# Swaps in a minibinder against ribosomal protein uS9

The target was bacterial small ribosomal subunit protein uS9.

Target sequence: MKYYATGRRKTAIARVWLMPGEGKISINRREAEQYLTRPTNMKFVEQPLVETDTRESYDVWATARGGGLSGQAGAVRLGIARALIRINGEFRAPLKAAGHLSRDPRKKERKKYGRRGARARFQFSKR

Starting binder: MIELQFEEDESELLAEFAELAAEYEYAMNNAGSMPKQDVLQAIEEFEMAKEVLAPMIRKKLKEAQ

Predicted complex (target, then binder):
């Protein structure tokens, strides 16, 4: 089963998919280490997985666009962290404590007005 | 008619997938005037998005009884 999240950093946008695997990380169809080139960017991307002790449990498939490679690495890192929380909510605490979630806890407005489009209507027709 | 109810985080995902689908649609309509790599990326993202979306929708259909 695959889990999805996005991450953003300035002008960089990353779409991140996580799936059970052996710790392979791909960005833009290339190995992340090869794509990012700088070891500091690669370490940055790996941090959420290391922090949750899942580095060898999931494969990451990501696309990144916009910004520079450093911004993209940050965007991918955020996407990985958010996807991990969808896998197991217990990951939220260590990820937040380590600073891998960009939003602060005062959070989004507490739904000032709410909820609008929180439902979708699908008309189920046969072929 | 089936009406599906989505939690707020699921609705956010649907909105993100709608943006991705719009990029896919744009790429299909403009493939001859776009960089090939951008067209291929839009296709792959759409395929990957379907892998997440389909199980979510099937789960909602089962919940709708």
């Amino acid at each position: 089963m695959k889990y999805y999240a996005t991450g953003r950093r300035k002008t960089a946008i990353a779409r991140v998919w996580l799936m059970p695997g052996e710790g392979k990380i791909s960005i833009n169809r290339r190995e992340a280490e090869q794509y990012l080139t700088r070891p500091t960017n690669m370490k940055f991307v790996e941090q959420p997985l290391v922090e949750t002790d899942t580095r060898e449990s999931y494969d990451v498939w990501a696309t990144a666009r916009g910004g520079g490679l450093s911004g993209q690495a940050g965007a991918v890192r955020l996407g990985i962290a958010r996807a991990l929380i969808r896998i197991n909510g217990e990951f939220r605490a260590p990820l937040k404590a380590a600073g891998h979630l960009s939003r602060d806890p005062r959070k989004k407005e507490r739904k000032k007005y709410g909820r609008r489009g929180a439902r979708a209507r699908f008309q189920f027709s046969k072929r | 008619m089936i009406e599906l109810q989505f939690e707020e985080d699921e609705s956010e995902l649907l909105a993100e997938f709608a943006e991705l689908a719009a990029e896919y649609e744009y790429a299909m309509n403009n493939a001859g005037s776009m960089p090939k790599q951008d067209v291929l990326q839009a296709i792959e993202e759409f395929e990957m998005a379907k892998e997440v979306l389909a199980p979510m929708i099937r789960k909602k259909l089962k919940e709708a009884q």

All structures and outcomes described here are computed predictions, plausible but unverified by experiment.

## 1. E45D

Binder Glu45, on helix 2, formed salt bridges with target Arg15 and Arg65, lay against Trp17 and hydrogen-bonded to Thr63. The E45D mutant was predicted to be a far weaker binder than the incumbent, the starting design. It could not be placed reliably on the target. Aspartate keeps the charge but is one carbon shorter, so reach probably mattered.

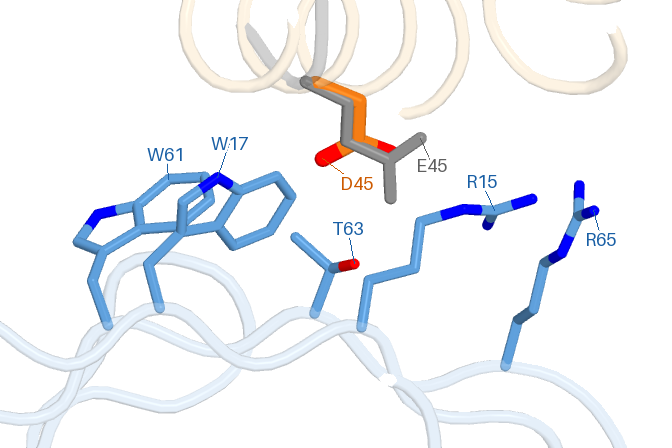
E45D beside target Arg15, Trp17, Thr63 and Arg65, with the old side chain gray, the new one orange and target residues blue. Here and below, any dashes link polar atoms that lie close in one sampled model; the text counts only contacts that most of the models share.

## 2. E16H

Binder Glu16, on helix 1, hydrogen-bonded to target Thr6. With E16H, modelled binding held steady, and the swap was not kept. His16 bonded to target Tyr4 instead, and the binder shifted, gaining contacts with target Arg15 and Arg29 while losing others with Arg86 and Tyr4. These changes may have cancelled out.

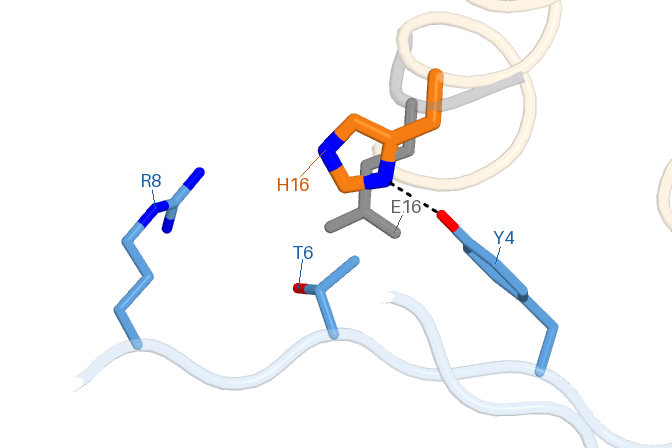
E16H near target Tyr4 and Thr6, with the old binder laid onto the new pose.

## 3. M48K/V52D

On helix 2, binder Met48 nestled among target Lys2, Trp17 and Trp61, while binder Val52 touched target Lys2 and Tyr4. For M48K/V52D, expected binding was far weaker than the incumbent's. No dependable pose emerged. Charges probably suited this largely aromatic patch poorly, though neither swap was tested alone.

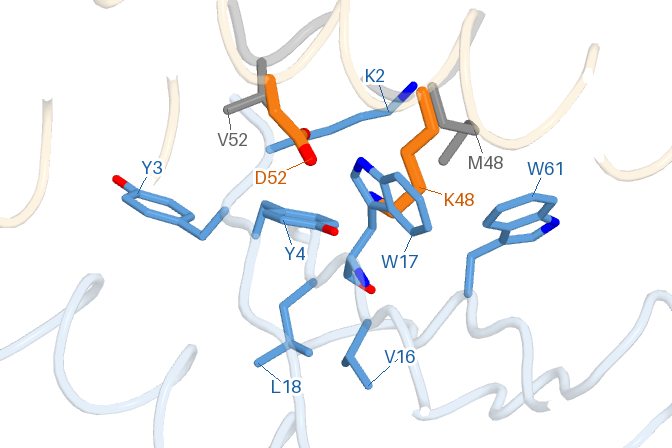
M48K/V52D laid onto the earlier pose, near target Lys2, Tyr4, Trp17 and Trp61.

## 4. L4I/L20K

Binder Leu4, in the opening loop, touched target Phe122, and Leu20, on binder helix 1, rested on target Arg15 and Trp17. After L4I/L20K, the binder was predicted to hold on far more loosely than the incumbent. Its placement became uncertain. Lysine beside a positive arginine was a plausible cause, but L4I may have contributed.

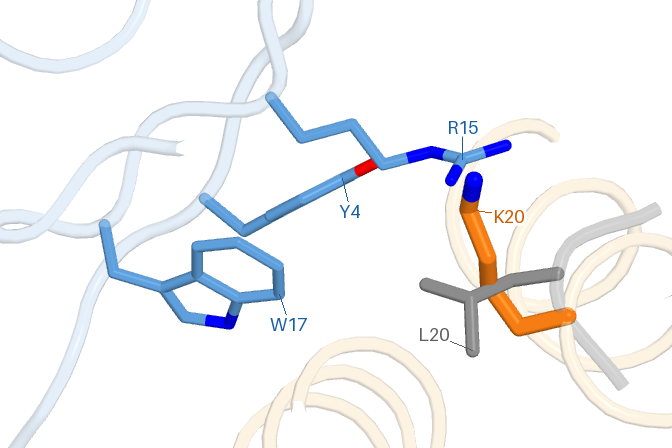
L20K laid onto the earlier pose, near target Tyr4, Arg15 and Trp17.

## 5. E44I/E45D

Binder Glu44 paired with target Arg29 and leaned on Trp61, while its neighbor Glu45 bridged target Arg15 and Arg65. The E44I/E45D mutant was computed to be a much weaker binder than the incumbent. It had no trustworthy pose. Since E45D alone had done the same, this revealed little about isoleucine.

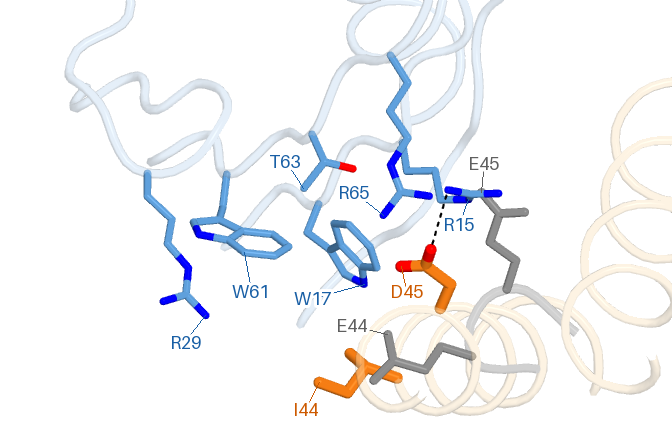
E44I/E45D with target Arg15, Arg29, Trp61 and Arg65.

## 6. E44K

This swap reversed the charge of binder Glu44, the salt-bridge partner of target Arg29. With E44K, predicted binding dropped steeply. No clear bound arrangement was found, probably because attraction to the arginine had become repulsion.

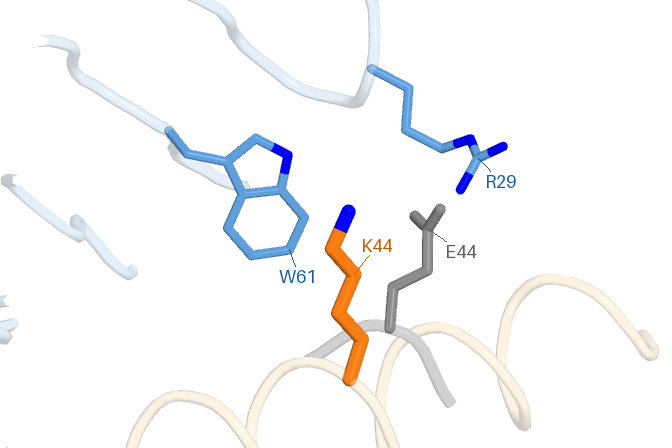
E44K beside target Arg29 and Trp61.

## 7. E16D

This swap shortened binder Glu16, which touched target Thr6. For E16D, expected binding was stronger than the incumbent's, and the mutant took its place. Asp16 hydrogen-bonded to target Tyr4 and lay against it. In the shifted pose, binder Glu19 paired with target Arg15 and binder Leu40 met target Arg29, while binder Leu13 and Phe17 left target Arg86 and Tyr4, respectively. Histidine had produced much the same rearrangement without benefit, so aspartate's small size or retained charge may have made the difference.

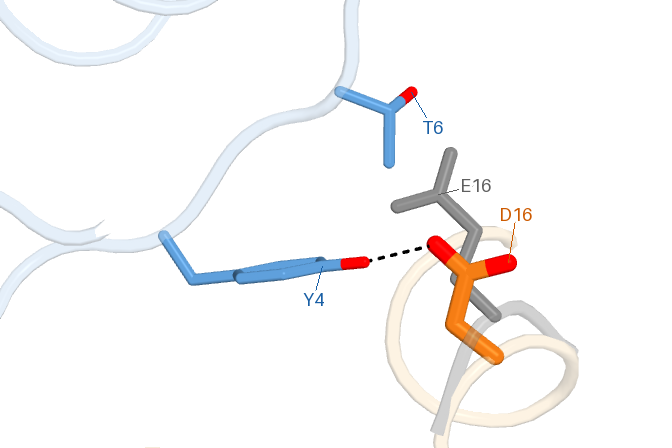
E16D near target Tyr4 and Thr6, with the old binder laid onto the new pose.

## 8. L13F

Binder Leu13, on helix 1, rested against target Tyr4. After L13F, the binder was predicted to grip more tightly than the incumbent, and the swap was carried forward with E16D. The pose shifted, with Phe13 still on that tyrosine. A broad aromatic ring probably fitted it better than a branched chain.

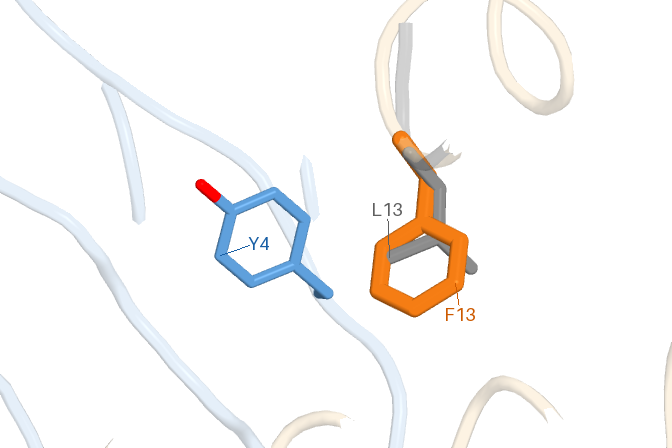
L13F beside target Tyr4, with the old binder laid onto the new pose.

## 9. D9Q

In the incumbent, binder Asp9, early in helix 1, formed a salt bridge with target Arg86. The D9Q mutant was about equal to the incumbent in predicted binding and was set aside. The pose moved, and Gln9 only grazed target Arg82 and Arg86, suggesting that the salt bridge had been worth little.

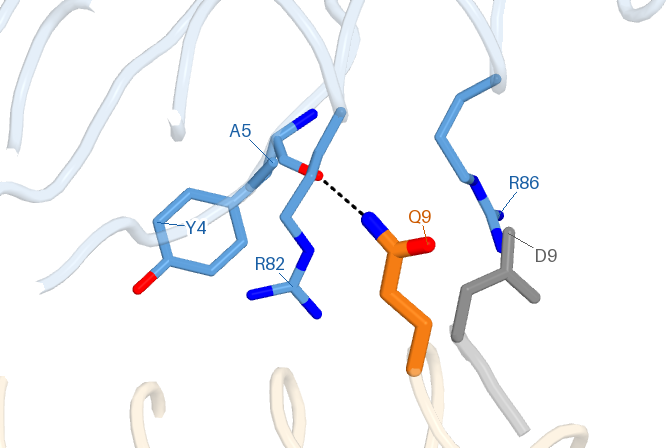
D9Q near target Arg82 and Arg86.

## 10. D16L/L20W

Binder Asp16 hydrogen-bonded to target Tyr4, and binder Leu20 contacted target Arg15 and Trp17. With D16L/L20W, modelled binding fell. Leu16 still touched the tyrosine but could not bond to it, while Trp20 added that ring to its contacts in a shifted pose. The lost hydrogen bond, the extra bulk or both could have been responsible.

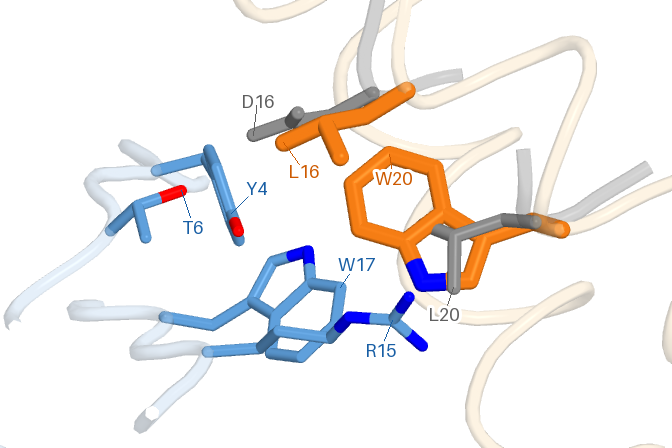
D16L/L20W with target Tyr4, Thr6, Arg15 and Trp17.

## 11. E23T/V52K

Binder Glu23, on helix 1, paired with target Arg15, and binder Val52 sat against target Lys2 and Tyr4. For E23T/V52K, binding was expected to be weaker than the incumbent's. Thr23 made no lasting contact, and Lys52 lay on target Tyr4 and Trp17. Despite some new contacts elsewhere, binder Glu45 lost its bonds to target Arg15 and Thr63. Depriving that arginine of acidic partners was a likely cost, though the swaps could not be judged separately.

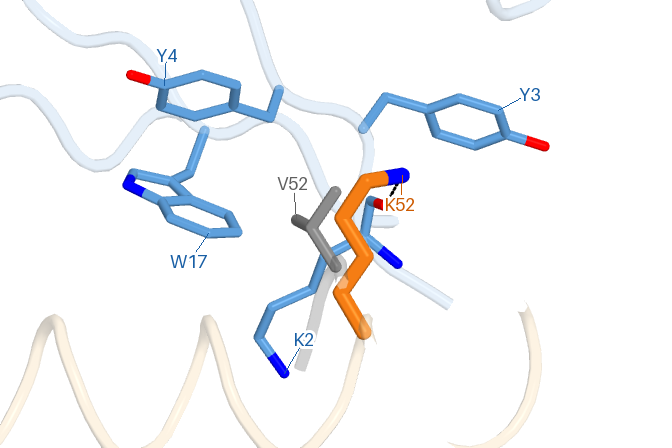
V52K near target Lys2, Tyr4 and Trp17.

## 12. D16Y/E44Y

Binder Asp16 bonded to target Tyr4, and binder Glu44 engaged target Arg29 and Trp61. After D16Y/E44Y, the computed hold on the target was far looser than the incumbent's. The mutant could not be positioned with confidence. Replacing both acids with large rings may have broken polar contacts or crowded the interface.

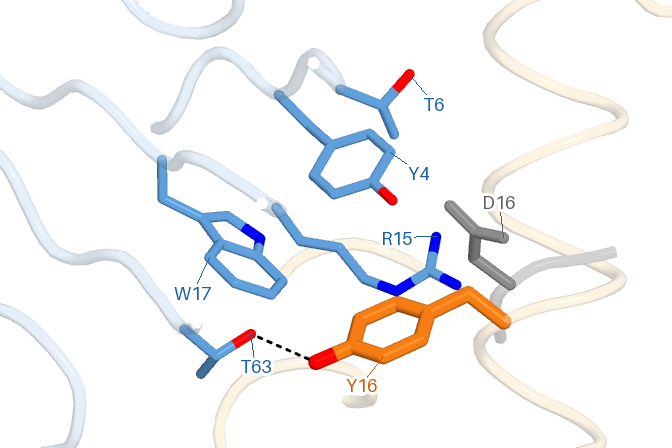
D16Y near target Tyr4, Thr6, Arg15 and Trp17.

## 13. S11L

Binder Ser11, on helix 1, only brushed target Arg119 and Ala120. The S11L mutant was predicted to bind about as well as the incumbent and was not kept. The pose shifted and binder Glu44 packed less against target Arg29. Leu11 found no steady partner, which probably left its hydrophobic surface unused.

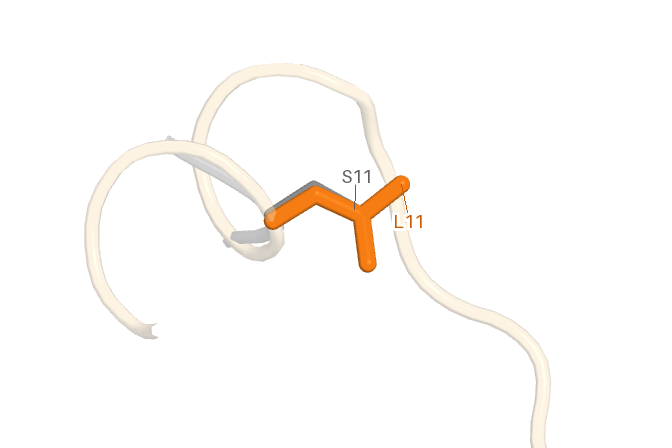
S11L, with the old binder laid onto the new pose and no target residue close enough to draw.

## 14. E8V/L20M

Binder Glu8, on helix 1, had no stable target contact, while binder Leu20 lay on target Arg15 and Trp17. With E8V/L20M, modelled binding rose, and this mutant became the incumbent. Met20 kept leucine's partners and also reached target Tyr4. As the pose adjusted, binder Gln41 and Glu45 settled against target Arg29 and Arg15, respectively. Flexible methionine plausibly filled the space better, but Val8, though it made no steady contact, could also have helped.

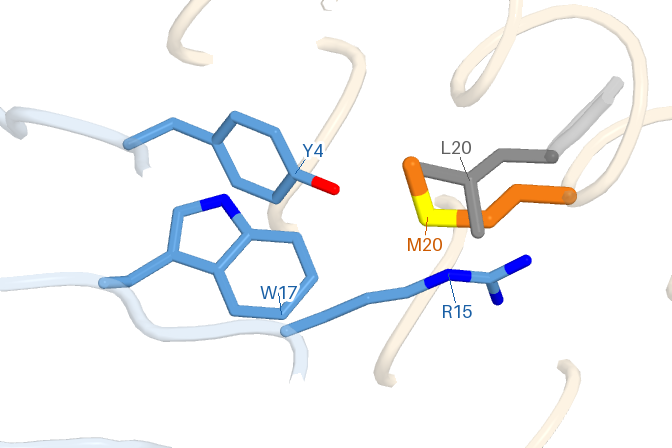
L20M among target Tyr4, Arg15 and Trp17.

## 15. F13L/Q37D

Binder Phe13 touched target Tyr4, and Gln37, on binder helix 2, hydrogen-bonded to target Arg29. For F13L/Q37D, expected binding was weaker than the incumbent's. Leu13 stayed on the tyrosine and Asp37 formed a salt bridge with the arginine, but binder Gln41 and Glu44 lost their packing there. Given the earlier gain from L13F, removing the ring probably contributed; the effect of Asp37 remained unresolved.

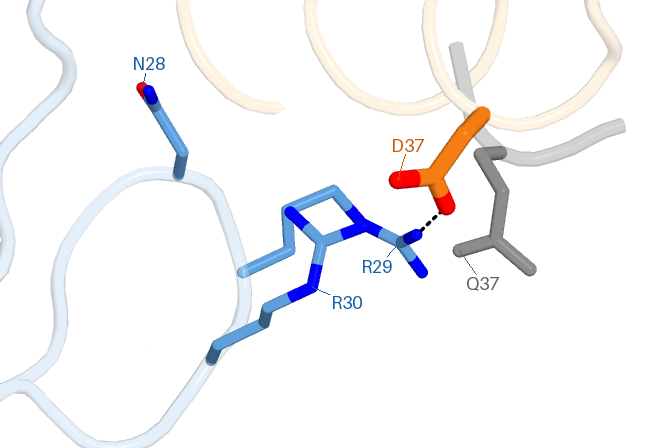
Q37D beside target Asn28, Arg29 and Arg30.

## 16. D9F/A18V

Binder Asp9 lay against target Arg86, while binder Ala18, also on helix 1, had no consistent partner on the target. After D9F/A18V, the binder was predicted to hold on more tightly than the incumbent, and both swaps were kept. Phe9 rested on the same arginine, Val18 made no steady contact, and binder Glu44 lost some packing with target Arg29. Aromatic rings can pair favorably with arginine's flat, charged end, which may explain the gain, although D9F was not isolated.

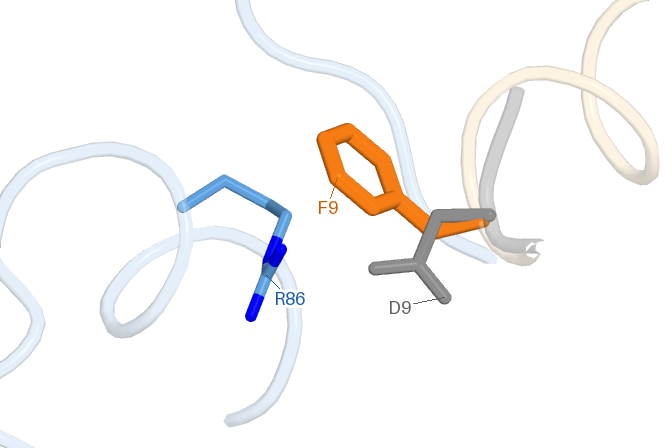
D9F beside target Arg86.

## 17. F13H

This swap exchanged the ring of binder Phe13, which faced target Tyr4, for a smaller, polar one. The F13H mutant was predicted to be a far weaker binder than the incumbent. His13 still touched the tyrosine, but binder Met20 and Val52 no longer did, and binder Met48 lost its backbone hydrogen bond to target Trp17. Phenylalanine seemed to support a wider hydrophobic cluster that histidine could not.

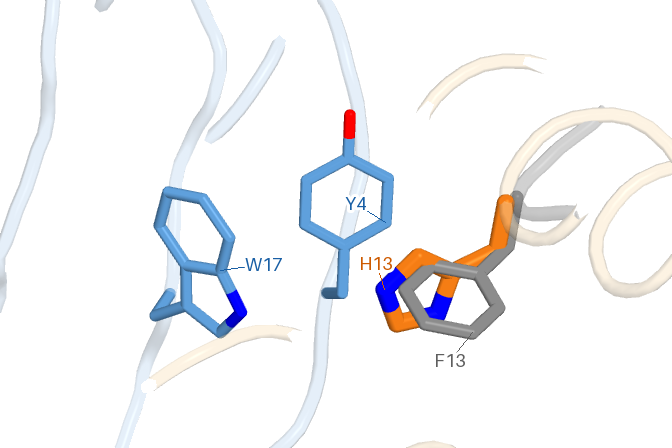
F13H near target Tyr4 and Trp17, with the old binder laid onto the new pose.

## 18. M20W/L40Y

Binder Met20 contacted target Tyr4, Arg15 and Trp17, and Leu40, on binder helix 2, touched target Arg29. With M20W/L40Y, computed binding dropped sharply. Both rings kept those partners, but binder Gln41 parted from target Asn28, and binder Glu45 packed less against target Arg15. Added bulk at either site may have disturbed these neighbors.

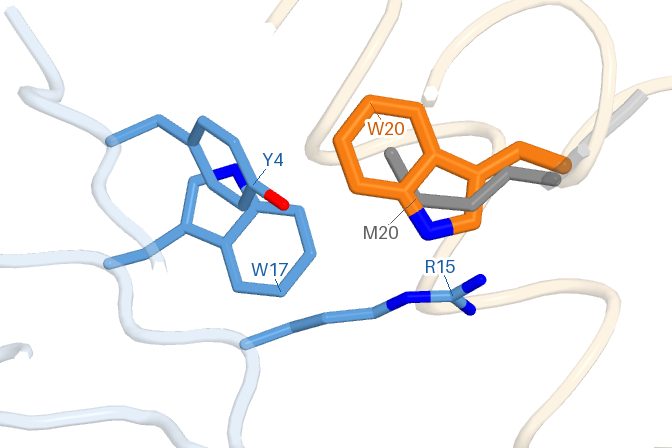
M20W among target Tyr4, Arg15 and Trp17, with the old binder laid onto the new pose.

## The best design and what uS9 wants

The best design was mutant 16, which carried E8V/D9F/L13F/E16D/A18V/L20M and was predicted to bind far better than the start.

Final binder: MIELQFEVFESEFLADFVEMAAEYEYAMNNAGSMPKQDVLQAIEEFEMAKEVLAPMIRKKLKEAQ

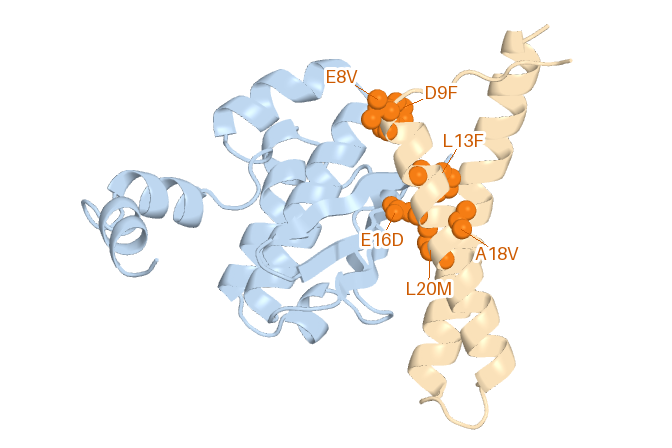
The final complex, with the target pale blue, the binder pale orange and side chains that differ from the start as orange spheres.

The predictions favored two helices laid across the target's strands, with nonpolar side chains covering target Tyr4, Trp17 and Trp61 and acids meeting the nearby arginines. On binder helix 1, single swaps supported a hydrophobic ring at position 13 and a short acid at 16, both against target Tyr4. Flexible Met20 and aromatic Phe9 on the binder were also favored, but only in paired swaps. Binder Glu19 and Glu23 supplied charge partners for target Arg15.

On binder helix 2, the predictions favored keeping Glu44 opposite target Arg29, full-length Glu45 at target Arg15 and Thr63, and nonpolar Met48 and Val52 over the aromatic patch.

They argued against shortening binder Glu45, reversing the charge at 44 or placing histidine at 13. Less certainly, because other swaps came with them, they also disfavored lysine or tryptophan at 20, leucine or tyrosine at 16, and charges at 48 and 52.